Target: a putative bacterial endonuclease, possibly a single domain of it.

Target sequence: MFTVYVLHCPSYNKIYIGFTSDLESRLKSHNIFASKGWTIKFRPWVLIYTEEYTSKAEAMKREKNFKGAKGRAEIWNMIKLRKDN

Starting antibody Fv, with the heavy and light chains each numbered sequentially: VH: QVQLLESGGKLVKPGGSLRLSCAASGFTLRRYYMIWIRQAPGKGLEWISYIYPYSDYAIYADSLMGRFTISRDNAKNSLYLQMNSLRTEDTAVYYCARGLAPQSIPRGGGGYYDHWGQGTLVTVSS VL: DIVMTQSPLSLPVTPGEPASISCRSSQSFVPLFGHYGLEWYLQKPGQSPQLLIYLASKRASGVPDRFSGSGSGTDFTLKISRVEAEDAGVYYCMQSLKNPDTFGGGTKVEIK

All structures and effects were computed, not measured, with each outcome drawn from a comparison of predicted interfaces.

## Trial 1: heavy 101

Heavy A101->L, in CDR-H3, improved the modelled interface and became the parent. Neither alanine nor leucine made a consistent contact with the target. Next door, heavy P102 lost its packing against target L47 and its backbone hydrogen bond to T50, and heavy Q103 left target E52. The loop may have shifted, but the contacts did not explain the gain.

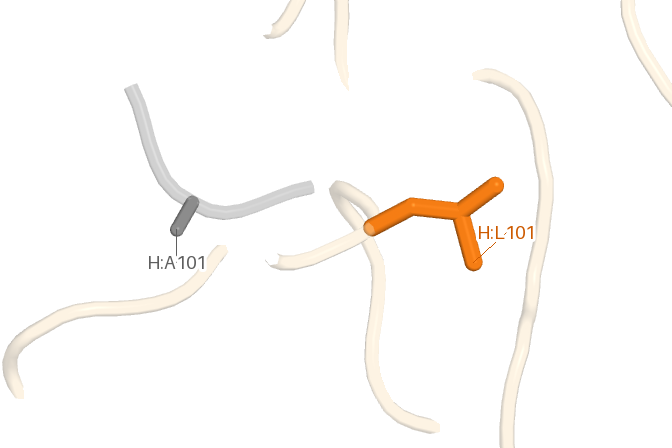
Heavy A101->L, with the old binder overlaid on the new pose and no target residue near enough to draw; close-ups show old side chains in gray, new ones in orange and target residues in blue. Here and below, any dashes link polar atoms that lie close in one sampled model; the description keeps to bonds found in a majority of the models.

## Trial 2: light 101

Light D101->Y, in CDR-L3, ranked worse than the parent. The aspartate had formed a salt bridge with target R82, which the tyrosine only grazed. A backbone hydrogen bond to R82 appeared at heavy G108, while one from light S96 disappeared. Giving up the charge pair without gaining real packing probably accounted for the loss.

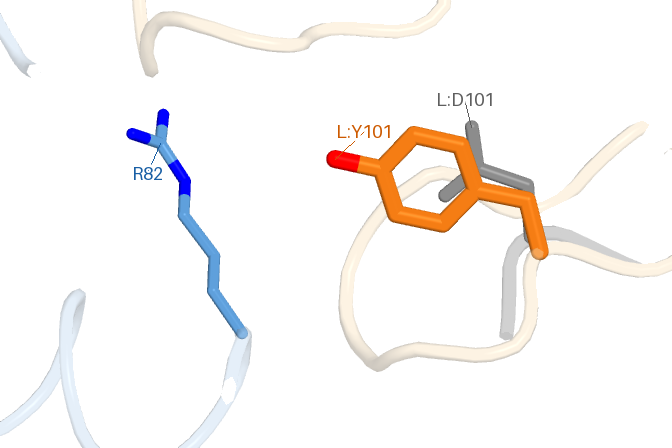
Light D101->Y beside target R82.

## Trial 3: light 32, 33 and 34

With light L32->E/F33->L/G34->Q in CDR-L1, the modelled interface deteriorated sharply, and the antibody could not be placed reliably. In the parent, light L32 had rested against target M78 and L81, while light G34 brushed E74. Light F33 had nestled among target Y49, F66, E74, I75 and M78, with a backbone hydrogen bond to E74. An added charge and a lost ring probably suited this largely hydrophobic patch poorly, though no single mutation could be blamed.

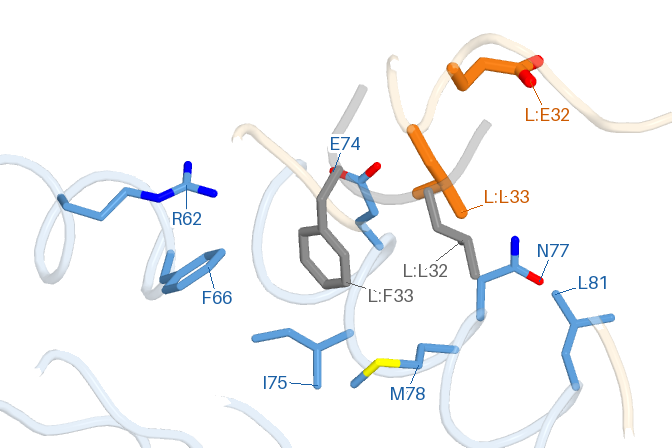
Light L32->E/F33->L overlaid on the parent's pose, with target R62, F66, E74, I75, N77, M78 and L81.

## Trial 4: heavy 33

Heavy Y33->W, in CDR-H1, left the ranking essentially unchanged and was not kept. Both rings made only glancing contact with target L47 and I48, so the larger one seemed to be tolerated without adding much. Heavy D62, in the framework, no longer sat near the like charge of target D84, but this brought no evident benefit.

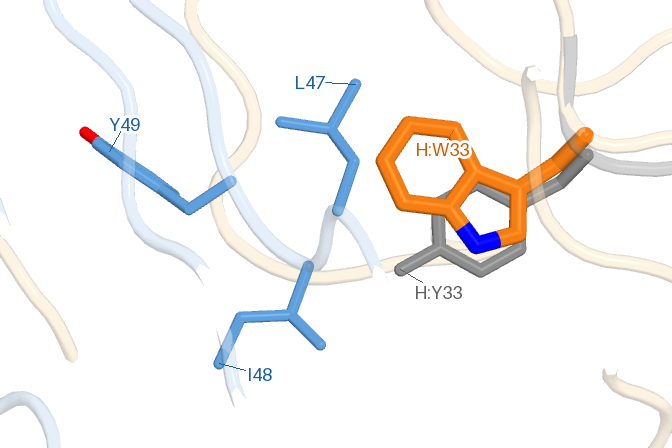
Heavy Y33->W near target L47, I48 and Y49.

## Trial 5: heavy 30, 33 and 109

The combination heavy R30->P/Y33->W/G109->S ranked worse. The tryptophan now lay against target L47 and I48, and the like-charge pairing of heavy D62 with target D84 was again absent. However, heavy R30 and R31 in CDR-H1 both lost their salt bridges to target E24, and heavy Y54 came off L47. In CDR-H3, serine lost the glycine's faint contact with target I48. Since the tryptophan alone had been neutral, the proline or serine was the likelier cause.

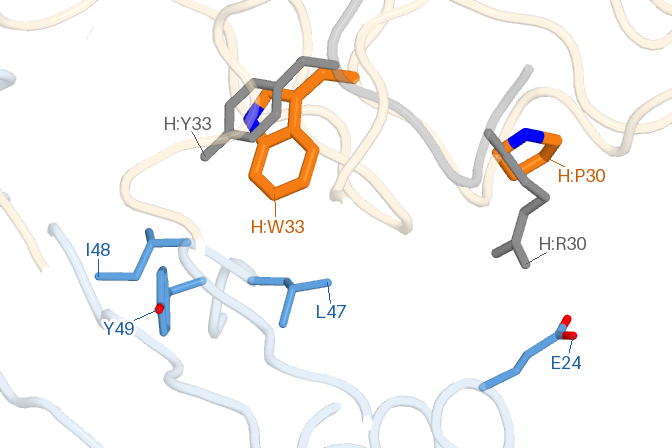
Heavy R30->P/Y33->W with target E24, L47, I48 and Y49.

## Trial 6: heavy 108

The modelled interface deteriorated with heavy G108->A in CDR-H3. The glycine had skimmed target Y49, whereas the alanine leaned on R82 and hydrogen-bonded to it through the backbone. Heavy R30 and Q103 also gained packing, against target E24 and T50 respectively. Yet light N99 lost its backbone-to-backbone hydrogen bond with target L81, which may have outweighed those additions.

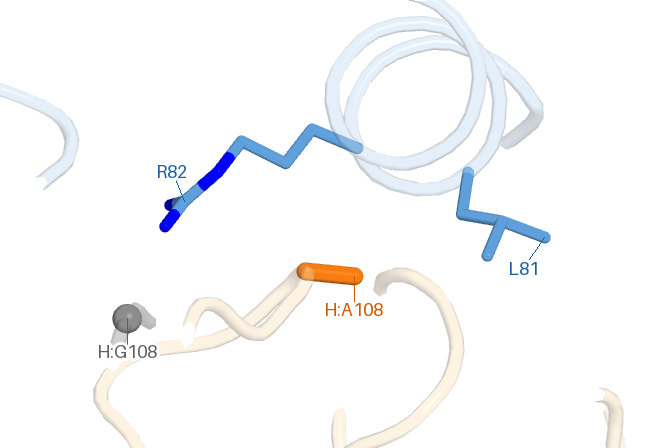
Heavy G108->A with target L81 and R82, the old binder overlaid on the new pose.

## Trial 7: heavy 54

Heavy Y54->S, in CDR-H2, ranked far worse and yielded no dependable model of the complex. The tyrosine had covered target E24, L27 and L47. A small, polar serine presumably could not span this surface or bury the leucines, which suggested that the ring was an anchor.

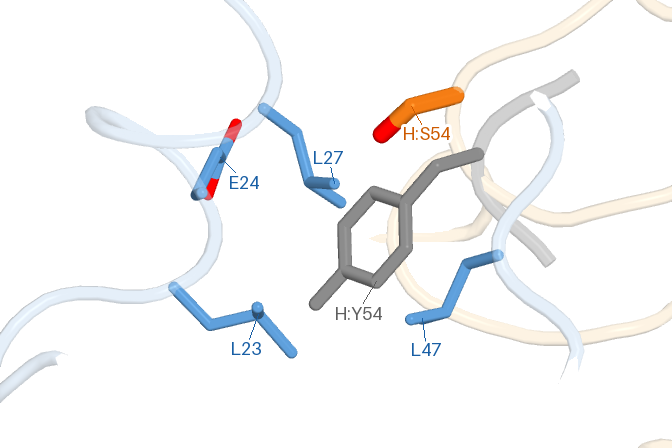
Heavy Y54->S with target L23, E24, L27 and L47.

## Trial 8: heavy 33 and 100, light 101

Heavy Y33->W/L100->G together with light D101->F ranked better, and all three mutations passed into the new parent. The tryptophan settled against target I48, while heavy position 100, in CDR-H3, made no stable contact before or after. The phenylalanine replaced the salt bridge to target R82 with packing, a plausible exchange because aromatic rings can lie favorably against arginine. Heavy G108 and light L97 gained backbone hydrogen bonds to R82, and heavy P102 met target T50. The gain could not be assigned to any one mutation.

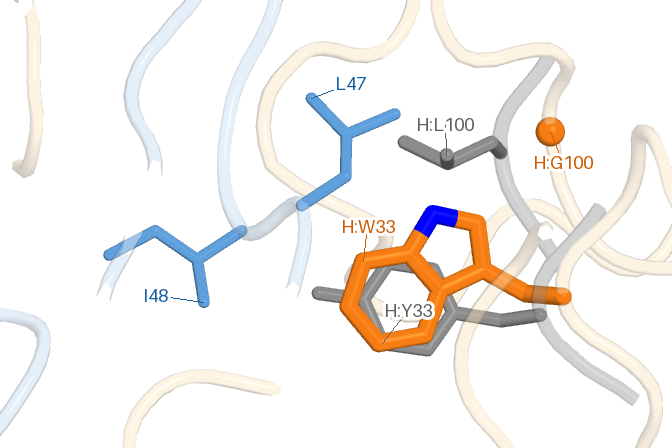
Heavy Y33->W/L100->G near target L47 and I48.

## Trial 9: light 33

Light F33->R caused a large deterioration in the modelled interface, leaving the pose uncertain. The phenylalanine had filled the site formed by target Y49, F66, E74, I75 and M78. Although E74 offered a possible charge partner, a flexible, charged arginine was probably a poor substitute for a flat ring among so many nonpolar groups.

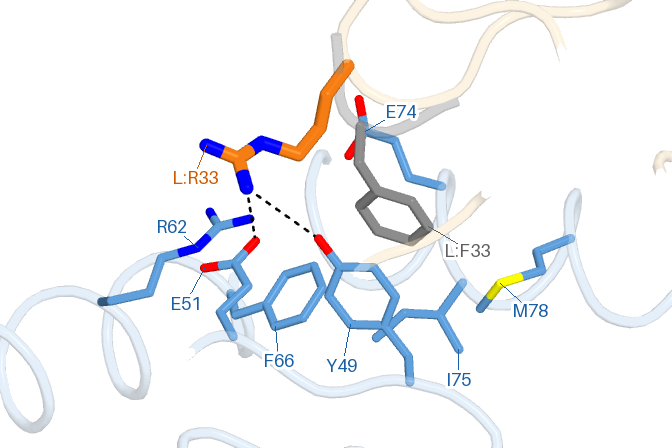
Light F33->R amid target Y49, E51, R62, F66, E74, I75 and M78.

## Trial 10: heavy 110

Heavy G110->R, in CDR-H3, ranked below the parent. Where glycine had just reached target R82, arginine pressed against it and hydrogen-bonded to the backbone of target I48. This brought positive charges together, and heavy G108 lost its backbone hydrogen bond to R82. Repulsion and crowding likely cost more than the new contacts returned.

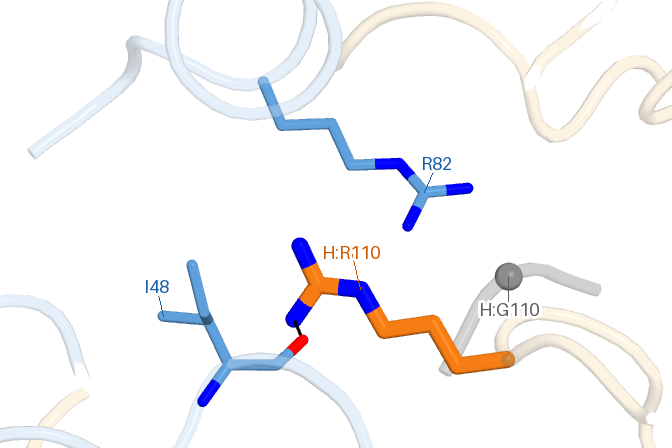
Heavy G110->R with target I48 and R82, the old binder overlaid on the new pose.

## Trial 11: heavy 33, light 96 and 101

Combining heavy W33->Y with light S96->G/F101->Y gave a much worse ranking, with no trustworthy pose. In the parent, heavy W33 had contacted target I48. In CDR-L3, light S96 had hydrogen-bonded to target R82 through its backbone, and light F101 had lain against the same arginine. Glycine may have loosened that loop, and tyrosine at light 101 had already fared poorly in trial 2, but the effects could not be separated.

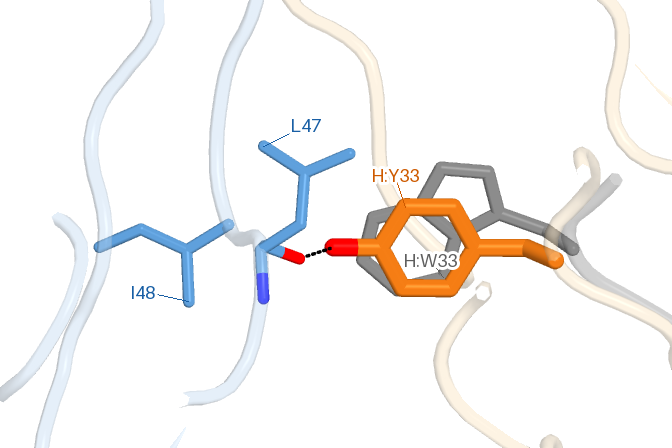
Heavy W33->Y near target L47 and I48.

## Trial 12: heavy 30

Heavy R30->D made no appreciable difference to the modelled interface, so the parent was retained. The arginine's salt bridge to target E24 vanished, and the aspartate found no lasting partner. Tolerance of a full charge reversal suggested that this salt bridge contributed little.

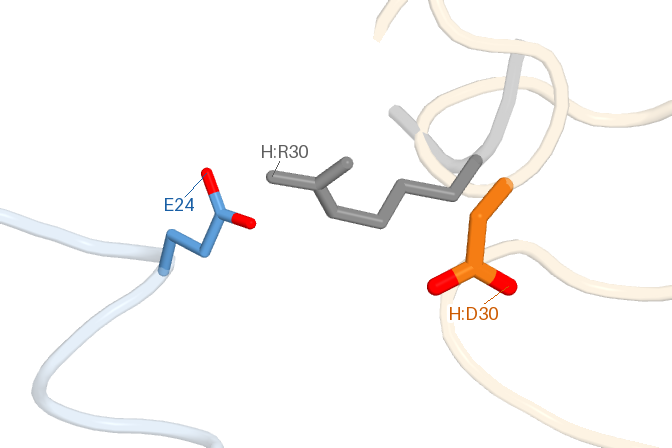
Heavy R30->D and target E24.

## Trial 13: light 33

After light F33->G, the design ranked far worse. Of the phenylalanine's contacts with target Y49, F66, E74, I75 and M78, only a slight touch on E74 remained. Light L32 also came off target L81, heavy P102 left T50, and heavy G108 lost its hydrogen bond to R82. New contacts from heavy P53 to target L47 and from the heavy R107 backbone to Y49 did not compensate. Because glycine added no charge, the missing ring itself appeared to matter.

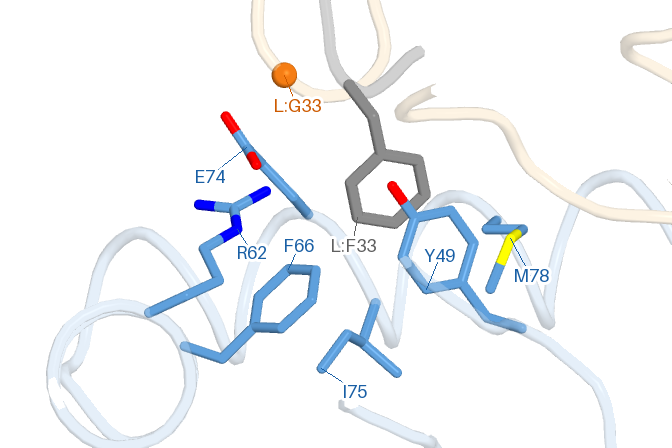
Light F33->G with target Y49, R62, F66, E74, I75 and M78.

## Trial 14: heavy 30

The modelled interface improved with heavy R30->Y, which was carried forward. The salt bridge to target E24 was lost, and the tyrosine had no regular contact of its own. Elsewhere, heavy L101 took over from P102 against target T50, and light N99 gained a hydrogen bond to the backbone of target K83. The benefit was probably indirect, and losing the arginine could not alone explain it, since aspartate had been neutral.

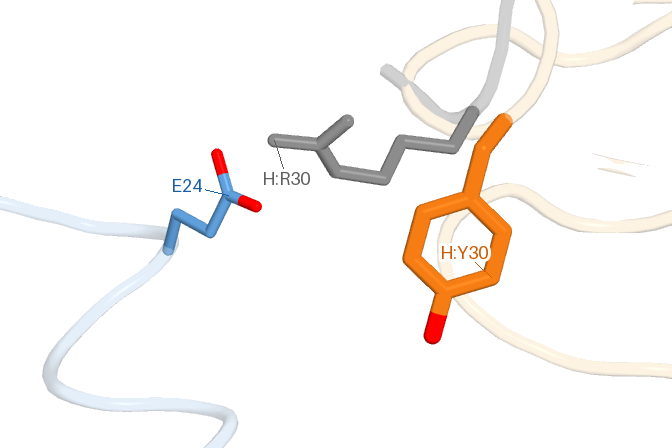
Heavy R30->Y and target E24.

## Trial 15: heavy 30

Heavy Y30->P ranked worse and was dropped. Neither residue engaged the target consistently, but heavy L101 lost its contact with target T50. Proline restricts the backbone and may have distorted CDR-H1, which would also fit the result of trial 5.

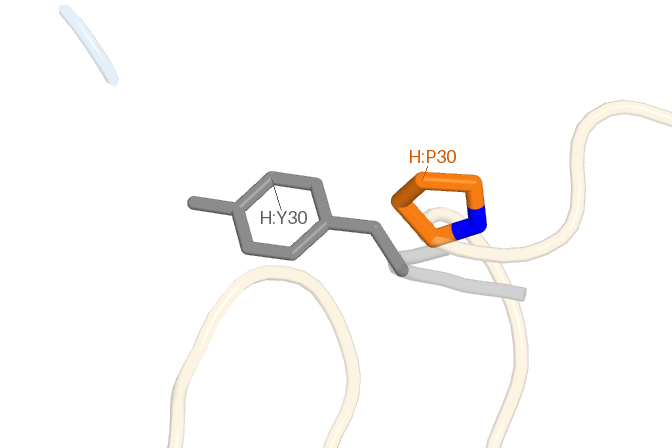
Heavy Y30->P, with no target residue near enough to draw.

## Final design and target preferences

The best design came from trial 14. It carried heavy R30->Y/Y33->W/L100->G/A101->L and light D101->F, ranked far better than the start, and had a confidently predicted interface.

Final sequence: VH: QVQLLESGGKLVKPGGSLRLSCAASGFTLYRYWMIWIRQAPGKGLEWISYIYPYSDYAIYADSLMGRFTISRDNAKNSLYLQMNSLRTEDTAVYYCARGGLPQSIPRGGGGYYDHWGQGTLVTVSS VL: DIVMTQSPLSLPVTPGEPASISCRSSQSFVPLFGHYGLEWYLQKPGQSPQLLIYLASKRASGVPDRFSGSGSGTDFTLKISRVEAEDAGVYYCMQSLKNPFTFGGGTKVEIK

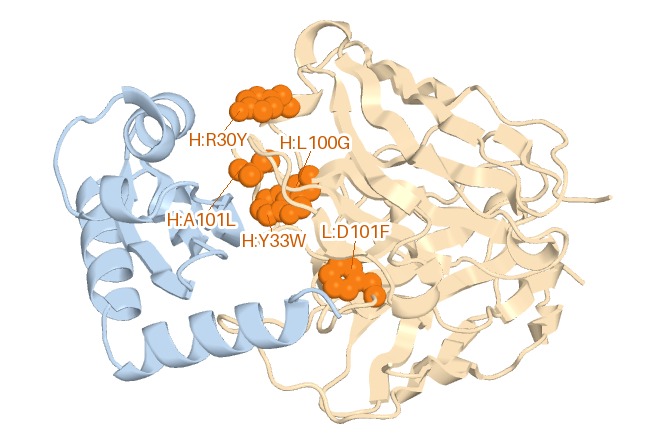
The final complex, with the target in pale blue, the binder in pale orange and side chains that differ from the start as orange spheres.

Above all, the predictions favored two aromatic anchors: light F33 in the site around target Y49, F66, I75 and M78, and heavy Y54 across target L27 and L47. Hydrophobic and aromatic side chains extended this surface, with light L32 on target M78 and L81, heavy W33 on I48, heavy L101 on T50, and heavy Y52 and Y57 on V46.

Around target R82, the models favored backbone hydrogen bonds from heavy G108 and light S96 and L97, with light N99 bonded to the neighboring L81 backbone. Light F101 suited this site in the combination in which it arrived. Glycine was preferred over the alternatives tried at heavy 108 and 110. Salt bridges from heavy R31 to target E24 and heavy R107 to E51 were present but never tested directly, while heavy 30 did best as tyrosine and needed no charge.

The predictions argued against shrinking either anchor, placing a charge at light 33, or crowding target R82 with another arginine. With less certainty, they also disfavored proline at heavy 30 and tyrosine at light 101.